The target is an AA1-like domain-containing protein from Penicillium.

Target sequence: MKTAVLATSILAAAATALAVPSNYNSKRTDLRPLAILDLAGSTYSQTPPTSQVISLTINDPNTGLPSTTNATDCNAAWSFGEPGSEKFPCDDPSYTISFPDGLFNLENFTLEVTRADGAQSGTAQVSGVDWGCAKHDGYPEETCGWVGVLQVPLH

Starting minibinder: NDAEAEIIRKWKELQEAEYELQKELAKTGLKSPEEAVEIMKEVRKTNKGERIELFREYMEVKAEEER

The two are predicted to dock like this:
């Protein structure tokens, strides 16, 4: 859908109105999943509570852009136990990440990703054999990394 | 299979190297959220090429498994 209606352009509005019936309604089930690359997380300390961080890269096959430009890096950090309902913007702020069930347990949490300024979203569970976690003596006290690519279906 | 196991081993070795770098960058103690982000950005930049190569190898193995 390449056509936009601008309030001030009669010719553009006429052309775009004629060229842009939304023949595919609001159903977005034809979107390809987002590919999450290099998903990693750390907890620096629980006692005393300090920072946790999640880092990942979103590769979005839905942009129509070359693969070299359809990726954005996302970094989210908070004091231990606090992400709540906050949405963290990625380097491209039309994408966000969030943790709808919180993130008290680095080894098992729900990741939510949005695209297109929140128009579409998806979730994935970050846990299991592909989510490799290790505890350490010292800081960071725990680190985890996803082995492979995590696919996030959109809706 | 043996190809997938080798890639997983390499991936875990990279993650261990990233932990060691993260530990070195954090050696002065507790970090604020902003400092934690900057550490993670530096870690990811340092190993970006190797992560890209592992991603390509992983995708090739997964494609062959689906045949």
């Amino acid at each position: 859908m390449k056509t936009a209606v601008l309030a001030t352009s009669i010719l553009a509005a006429a052309a775009t109105a004629l060229a842009v019936p939304s023949n595919y309604n609001s159903k977005r089930t034809d979107l390809r999943p987002l590919a999450i690359l290099d998903l990693a997380g750390s907890t620096y300390s629980q006692t005393p509570p300090t920072s946790q961080v999640i880092s990942l890269t979103i590769n979005d096959p839905n942009t129509g852009l070359p693969s070299t430009t359809n990726a954005t890096d996302c970094n989210a950090a908070w004091s231990f136990g606090e992400p709540g309902s906050e949405k963290f913007p990625c380097d491209d702020p039309s994408y966000t990440i969030s943790f709808p069930d919180g993130l008290f347990n680095l080894e098992n949490f729900t990741l939510e990703v949005t695209r297109a300024d929140g128009a579409q979203s998806g979730t994935a569970q970050v846990s299991g054999v592909d989510w490799g976690c290790a505890k350490h003596d010292g800081y960071p006290e725990e680190t985890c990394g996803w082995v492979g690519v995590l696919q996030v279906p959109l809706h | 299979n043996d190809a997938e196991a080798e890639i997983i081993r390499k991936w875990k070795e990279l993650q261990e190297a990233e932990y060691e770098l993260q530990k070195e960058l954090a050696k002065t103690g507790l970090k604020s959220p902003e400092e934690a982000v900057e550490i993670m950005k530096e870690v990811r930049k340092t190993n970006k090429g190797e992560r890209i190569e592992l991603f390509r190898e992983y995708m090739e193995v997964k494609a062959e498994e689906e045949r």

All structures and binding outcomes described here are computational predictions, not experimental measurements.

The first variant, Gln22His/Lys23Gln/Ala26Leu/Lys41Ala, ranks far lower than the starting design. In the binder's first helix, Gln22 hydrogen bonds to target Ser42 and Tyr44, whereas histidine keeps only the bond to Tyr44. Leu26 reaches beyond target Tyr44 to Tyr139 and Pro140, and position 23 stays peripheral. In the second helix, Ala41 gives up the lysine's contact with target Asn75, and the whole binder shifts. The lost hydrogen bond may matter, but these substitutions cannot be judged separately.

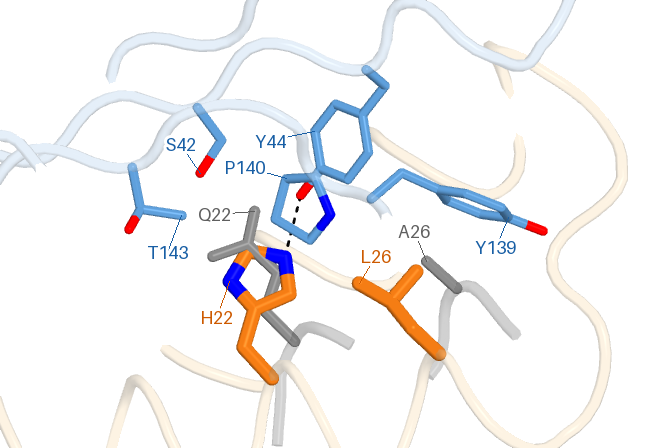
Gln22His and Ala26Leu near target Ser42, Tyr44, Tyr139 and Pro140, with old side chains in gray, new ones in orange and target residues in blue. These views use one predicted model apiece and draw its polar contacts as dashes; the discussion ignores those that don't recur across predictions.

Ile39Pro is predicted to diminish binding relative to the starting design. Ile39, in the second helix, rests against target Tyr44, a ring that proline only grazes. Proline also lacks the backbone NH needed for helical hydrogen bonding, so the cost may be both poorer packing and a strained helix.

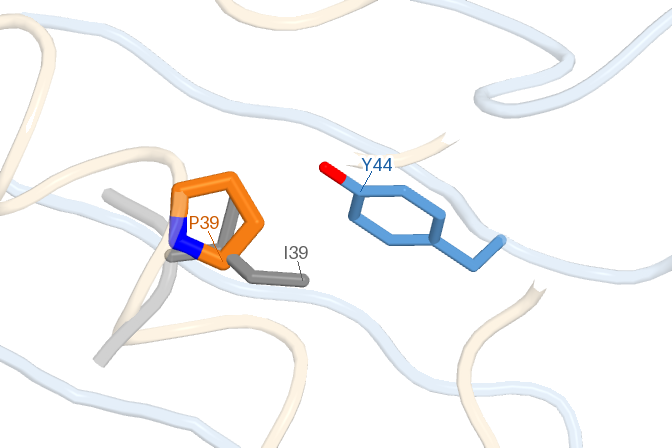
Ile39Pro beside target Tyr44.

With Met59Leu, the ranking is essentially unchanged. Met59, late in the second helix, only brushes target Val149, and leucine makes no lasting contact. There seems to be little to lose here in this pose, and the starting design remains the current lead.

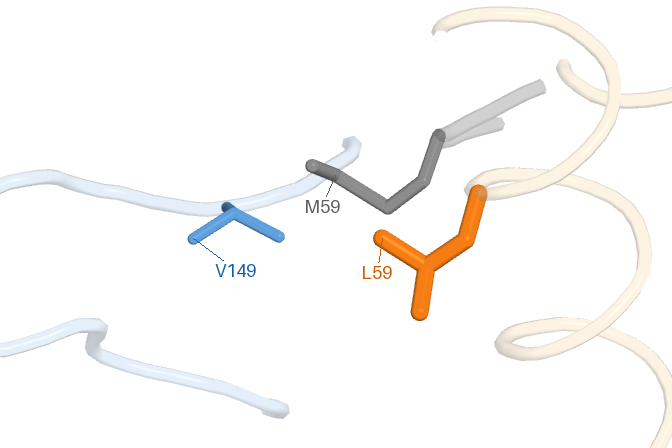
Met59Leu beside target Val149.

Trp11Asn ranks higher and becomes the current lead. The tryptophan in the first helix lies against target Val147 and Gly148, while asparagine hardly reaches Val147. Meanwhile, binder Gln15 gains a hydrogen bond to the backbone of target Gly145, and binder Ala26 meets target Tyr139. Removing a bulky ring may let the helix settle better, even though the position itself loses contact.

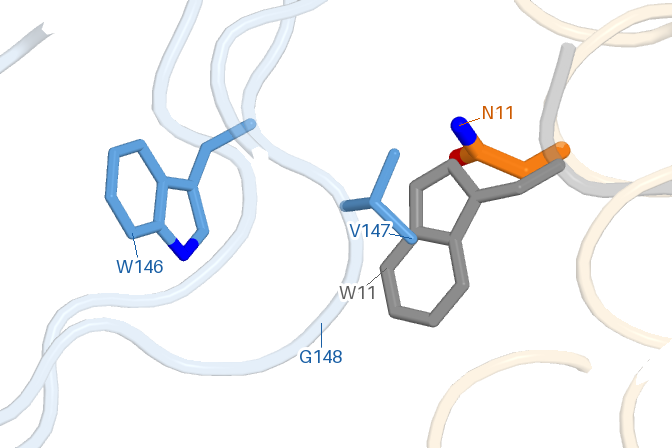
Trp11Asn near target Trp146, Val147 and Gly148.

Tyr19Leu/Gly29Leu/Lys41Ser/Tyr58Met is expected to be a much weaker binder than the current lead. Tyr19, in the first helix, sits against target His136 and Pro140, and leucine leaves both for Thr143. In the second helix, Met58 keeps the tyrosine's contact with target Val149 but loses Gly148. Binder position 29, in the connecting loop, and position 41 have little contact before or after. Losing two aromatic rings is a plausible cause, though neither is isolated here.

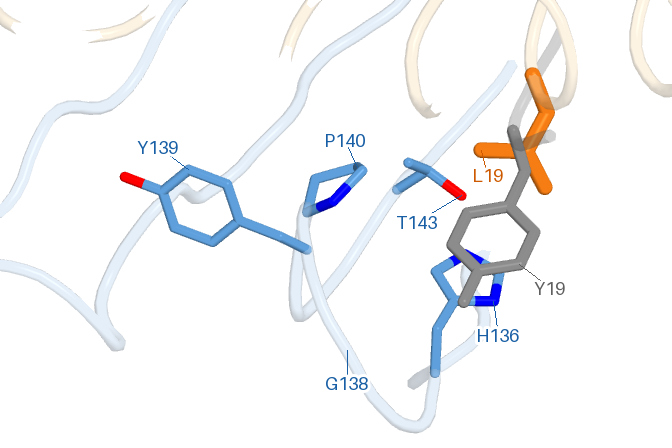
Tyr19Leu near target His136, Pro140 and Thr143.

On its own, Tyr58Leu is inferior by the score. Tyrosine spans target Gly148 and Val149, whereas leucine reaches only Gly148. Glycine leaves its backbone exposed, and a broad, flat ring probably covers such a surface better than an aliphatic side chain does.

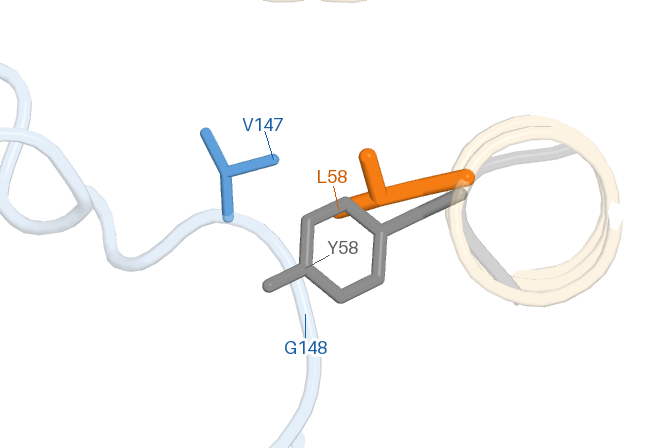
Tyr58Leu near target Val147 and Gly148, with the old binder overlaid on the new pose.

Arg51Gln is predicted to boost binding, and it joins Asn11 in the current lead. Arg51, in the second helix, forms a salt bridge with target Asp38. Glutamine stays against Asp38 and hydrogen bonds to both it and target Thr57, while binder Arg44 also comes to rest on Asp38. A neutral amide serving two polar partners appears to suit this position better than the ion pair.

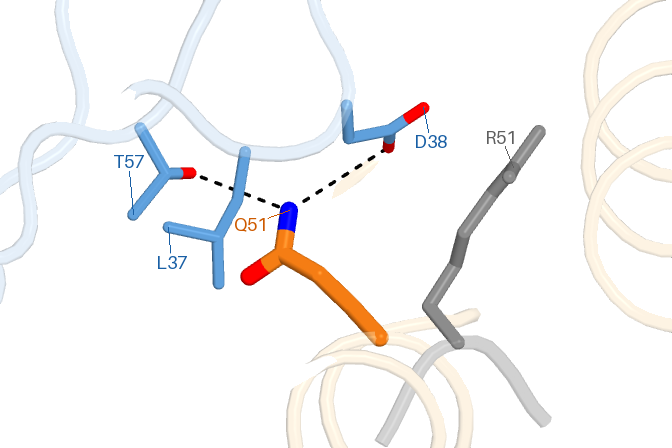
Arg51Gln near target Leu37, Asp38 and Thr57.

Tyr19Trp/Lys48Asn/Phe55Leu/Met59Phe falls far below the current lead in rank. Trp19 keeps target His136 but trades Pro140 for Thr143. In the second helix, Asn48 loses the lysine's salt bridge with target Asp73. Leu55 retains target Leu37 and Val149 and adds Gly148, but drops Ala35 and Asn59, while Phe59 picks up Ala35. Binder Gln51 also loses its bond to target Thr57. Any of these changes could contribute.

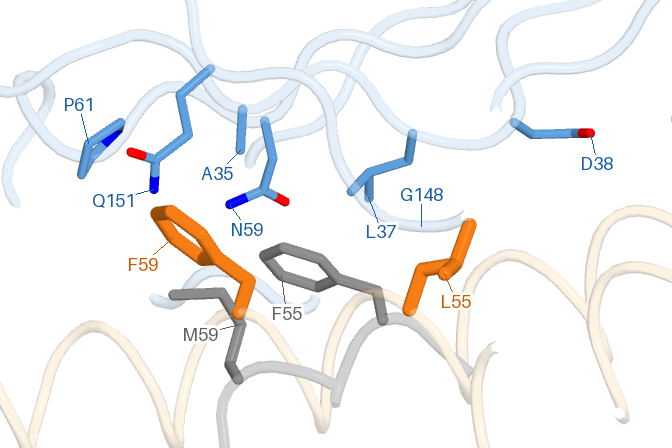
Phe55Leu and Met59Phe near target Ala35, Leu37, Asn59 and Gly148.

The single substitution Gln22Tyr is predicted to diminish binding sharply. Tyrosine leans on target Tyr44, but the glutamine's hydrogen bonds to Ser42 and Tyr44 disappear, as does its contact with Pro140. Binder Ala36 also comes away from target Tyr44 and Val53. Together with the earlier histidine variant, this suggests that the site needs a slim amide that can reach both hydroxyls.

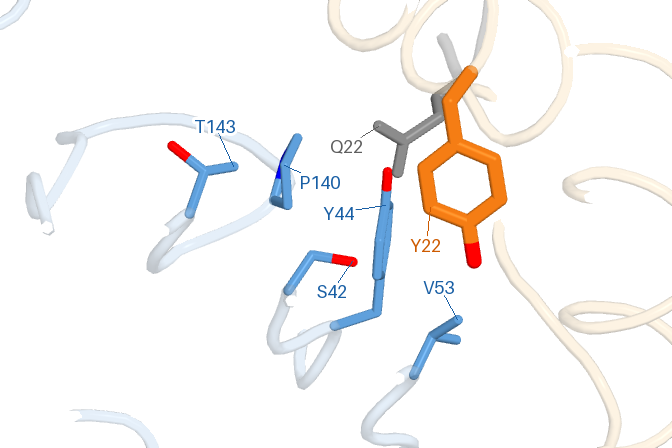
Gln22Tyr near target Ser42, Tyr44, Val53 and Pro140.

Gln15Ile ranks lower than the current lead. In the first helix, Gln15 lies on target Gly145 and by now hydrogen bonds to the backbone of Trp146. Isoleucine cannot make that bond, although it touches more of the target, at Gly132, Thr143, Cys144 and Gly145. The pose shifts, and binder Ile8, Ala26 and Leu30 each lose a contact. In this setting, the extra local packing apparently fails to cover those losses.

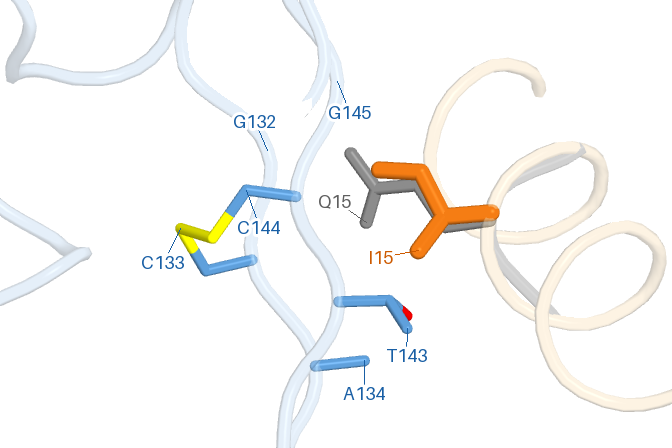
Gln15Ile near target Gly132, Thr143, Cys144 and Gly145, with the old binder overlaid on the new pose.

A weaker binder is expected from Met40Thr. Met40 extends from the second helix onto Val53 and Ser55 in a target strand. Threonine only skims those residues and Asn75, and the binder moves. The short, branched side chain probably cannot fill the space, and it is also less suited to a helix.

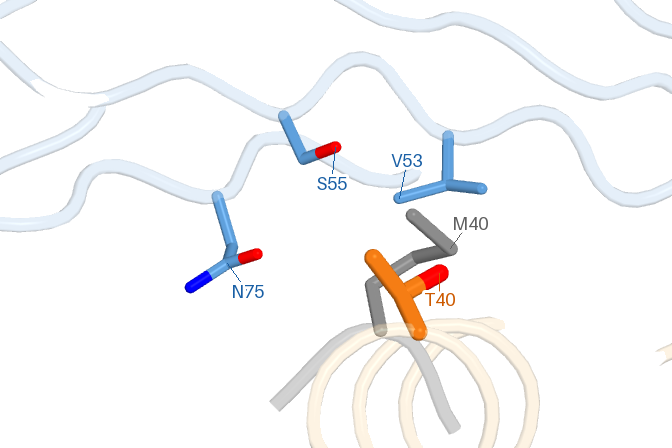
Met40Thr near target Val53, Ser55 and Asn75.

Pro33Leu scores about level with the current lead, which stays in place. At the start of the second helix, proline contacts target Ala77, Trp78 and Ser79. Leucine keeps the first two and exchanges Ser79 for Ser51, so either nonpolar side chain seems adequate.

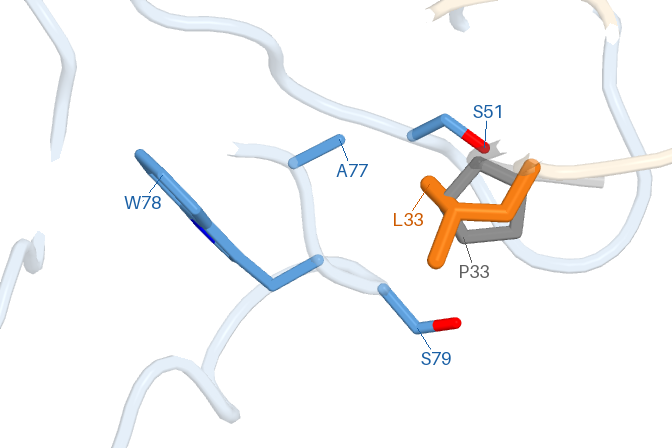
Pro33Leu near target Ser51, Ala77, Trp78 and Ser79.

By the score, Lys48Leu is inferior. The lysine's salt bridge with target Asp73 is lost, and leucine finds no stable partner. The pose shifts, and although binder Arg44 takes over the pairing with Asp73, it loses a hydrogen bond to the backbone of target Ser55. In this pose, the lysine probably helps position the helix.

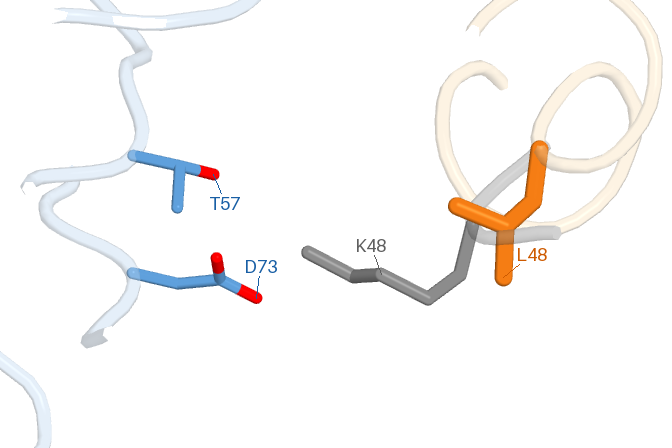
Lys48Leu near target Thr57 and Asp73.

Gln51Phe is expected to be a weaker binder than the current lead. The ring still touches target Asp38 but cannot replace the hydrogen bonds to Asp38 and Thr57. As the binder shifts, its Arg44 also loses both hydrogen bonds to target Ser55. A hydrophobic ring seems a poor match for this polar, acidic patch.

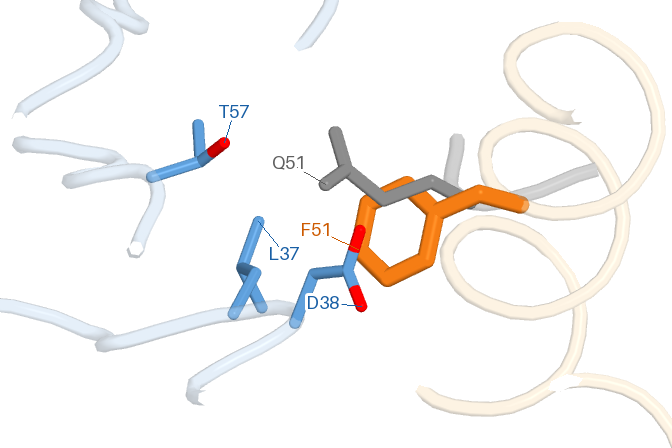
Gln51Phe near target Leu37, Asp38 and Thr57.

Ile52Asn ranks lower as well. Ile52, in the second helix, makes only glancing contact with target Thr68, and asparagine has no consistent partner. So small a difference in direct contact does not explain the result, though asparagine's low preference for helices could play a part.

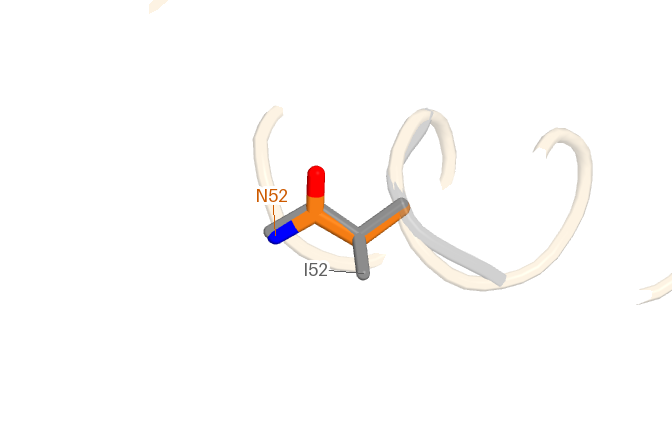
Ile52Asn, with the old binder overlaid on the new pose and no target residue near enough to show.

Gln15Ile/Arg44Lys/Ile52Arg/Phe55Ala is superior by the score and becomes the current lead. Arg52 now lies against target Asp38 and forms a salt bridge with it. Lys44 keeps the arginine's hydrogen bonds to the Asp38 backbone and to Ser55, but gives up its salt bridge with Asp38 and its contacts with target Leu56, Thr57 and Asp73. Ala55 touches only target Gly148, vacating the phenylalanine's site around Leu37 and Val149. Ile15 again covers target Gly132 and Thr143 through Gly145.

The pose shifts, bringing binder Asn11 and Tyr19 into hydrogen bonds with the backbones of target Gly145 and Gly138, respectively, while binder Lys48 leaves target Asp73. No single substitution can take the credit. Since Gln15Ile ranks lower alone, it is either helped by the new setting or outweighed by the other changes.

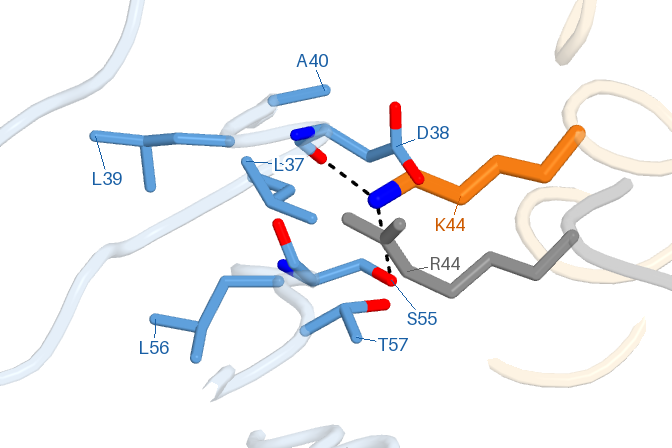
Arg44Lys near target Asp38, Ser55, Leu56 and Thr57.

Met59Val is predicted to diminish binding. In the current lead, Met59 rests on target Gly148 and Val149, and the shorter valine scarcely reaches Val149. This fits the earlier neutral result with leucine, when the methionine had almost no contact to lose. Its length appears to matter once the pose brings it onto the target.

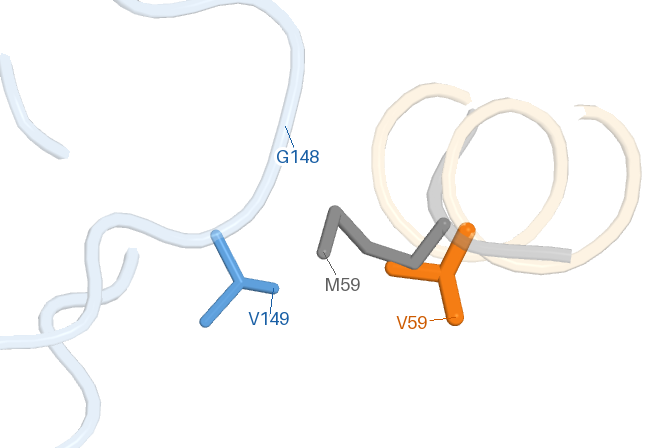
Met59Val near target Gly148 and Val149.

The best design overall carries Trp11Asn/Gln15Ile/Arg44Lys/Arg51Gln/Ile52Arg/Phe55Ala. It ranks far higher than the starting design, and its interface is predicted with confidence.

Final sequence: NDAEAEIIRKNKELIEAEYELQKELAKTGLKSPEEAVEIMKEVKKTNKGEQRELAREYMEVKAEEER

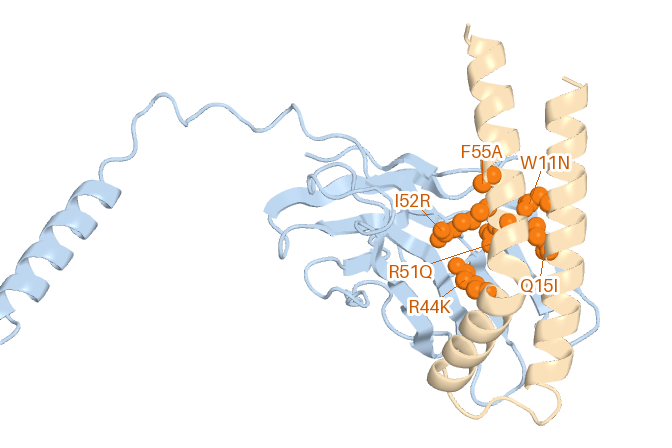
The final complex, with the target in pale blue, the binder in pale orange and the side chains that differ from the start as orange spheres.

Along the binder's first helix, the predictions favor glutamine at position 22, hydrogen bonded to target Ser42 and Tyr44, and a small polar residue such as asparagine at 11, near the Gly145 backbone. Tyr19, against target His136 and Pro140, also appears favored, although it is only ever replaced alongside other substitutions. Isoleucine at 15 has support only in combination.

In the second helix, they favor nonpolar side chains with enough reach: Ile39 beside target Tyr44, Met40 on Val53 and Ser55, and Met59 on Gly148 and Val149, with an aromatic ring at 58 over Gly148. Around target Asp38 they prefer polar and basic residues, namely Gln51 and, as part of a group with Ala55, Lys44 and Arg52. Binder position 33 accepts either proline or leucine.

The substitutions to avoid, by these predictions, are bulky rings at binder positions 11, 22 and 51, proline at 39, short branched residues at 40 and 59, leucine at 48 or 58, and asparagine at 52. Several contacts come and go as the pose shifts, so each preference is most reliable in the setting where it appears.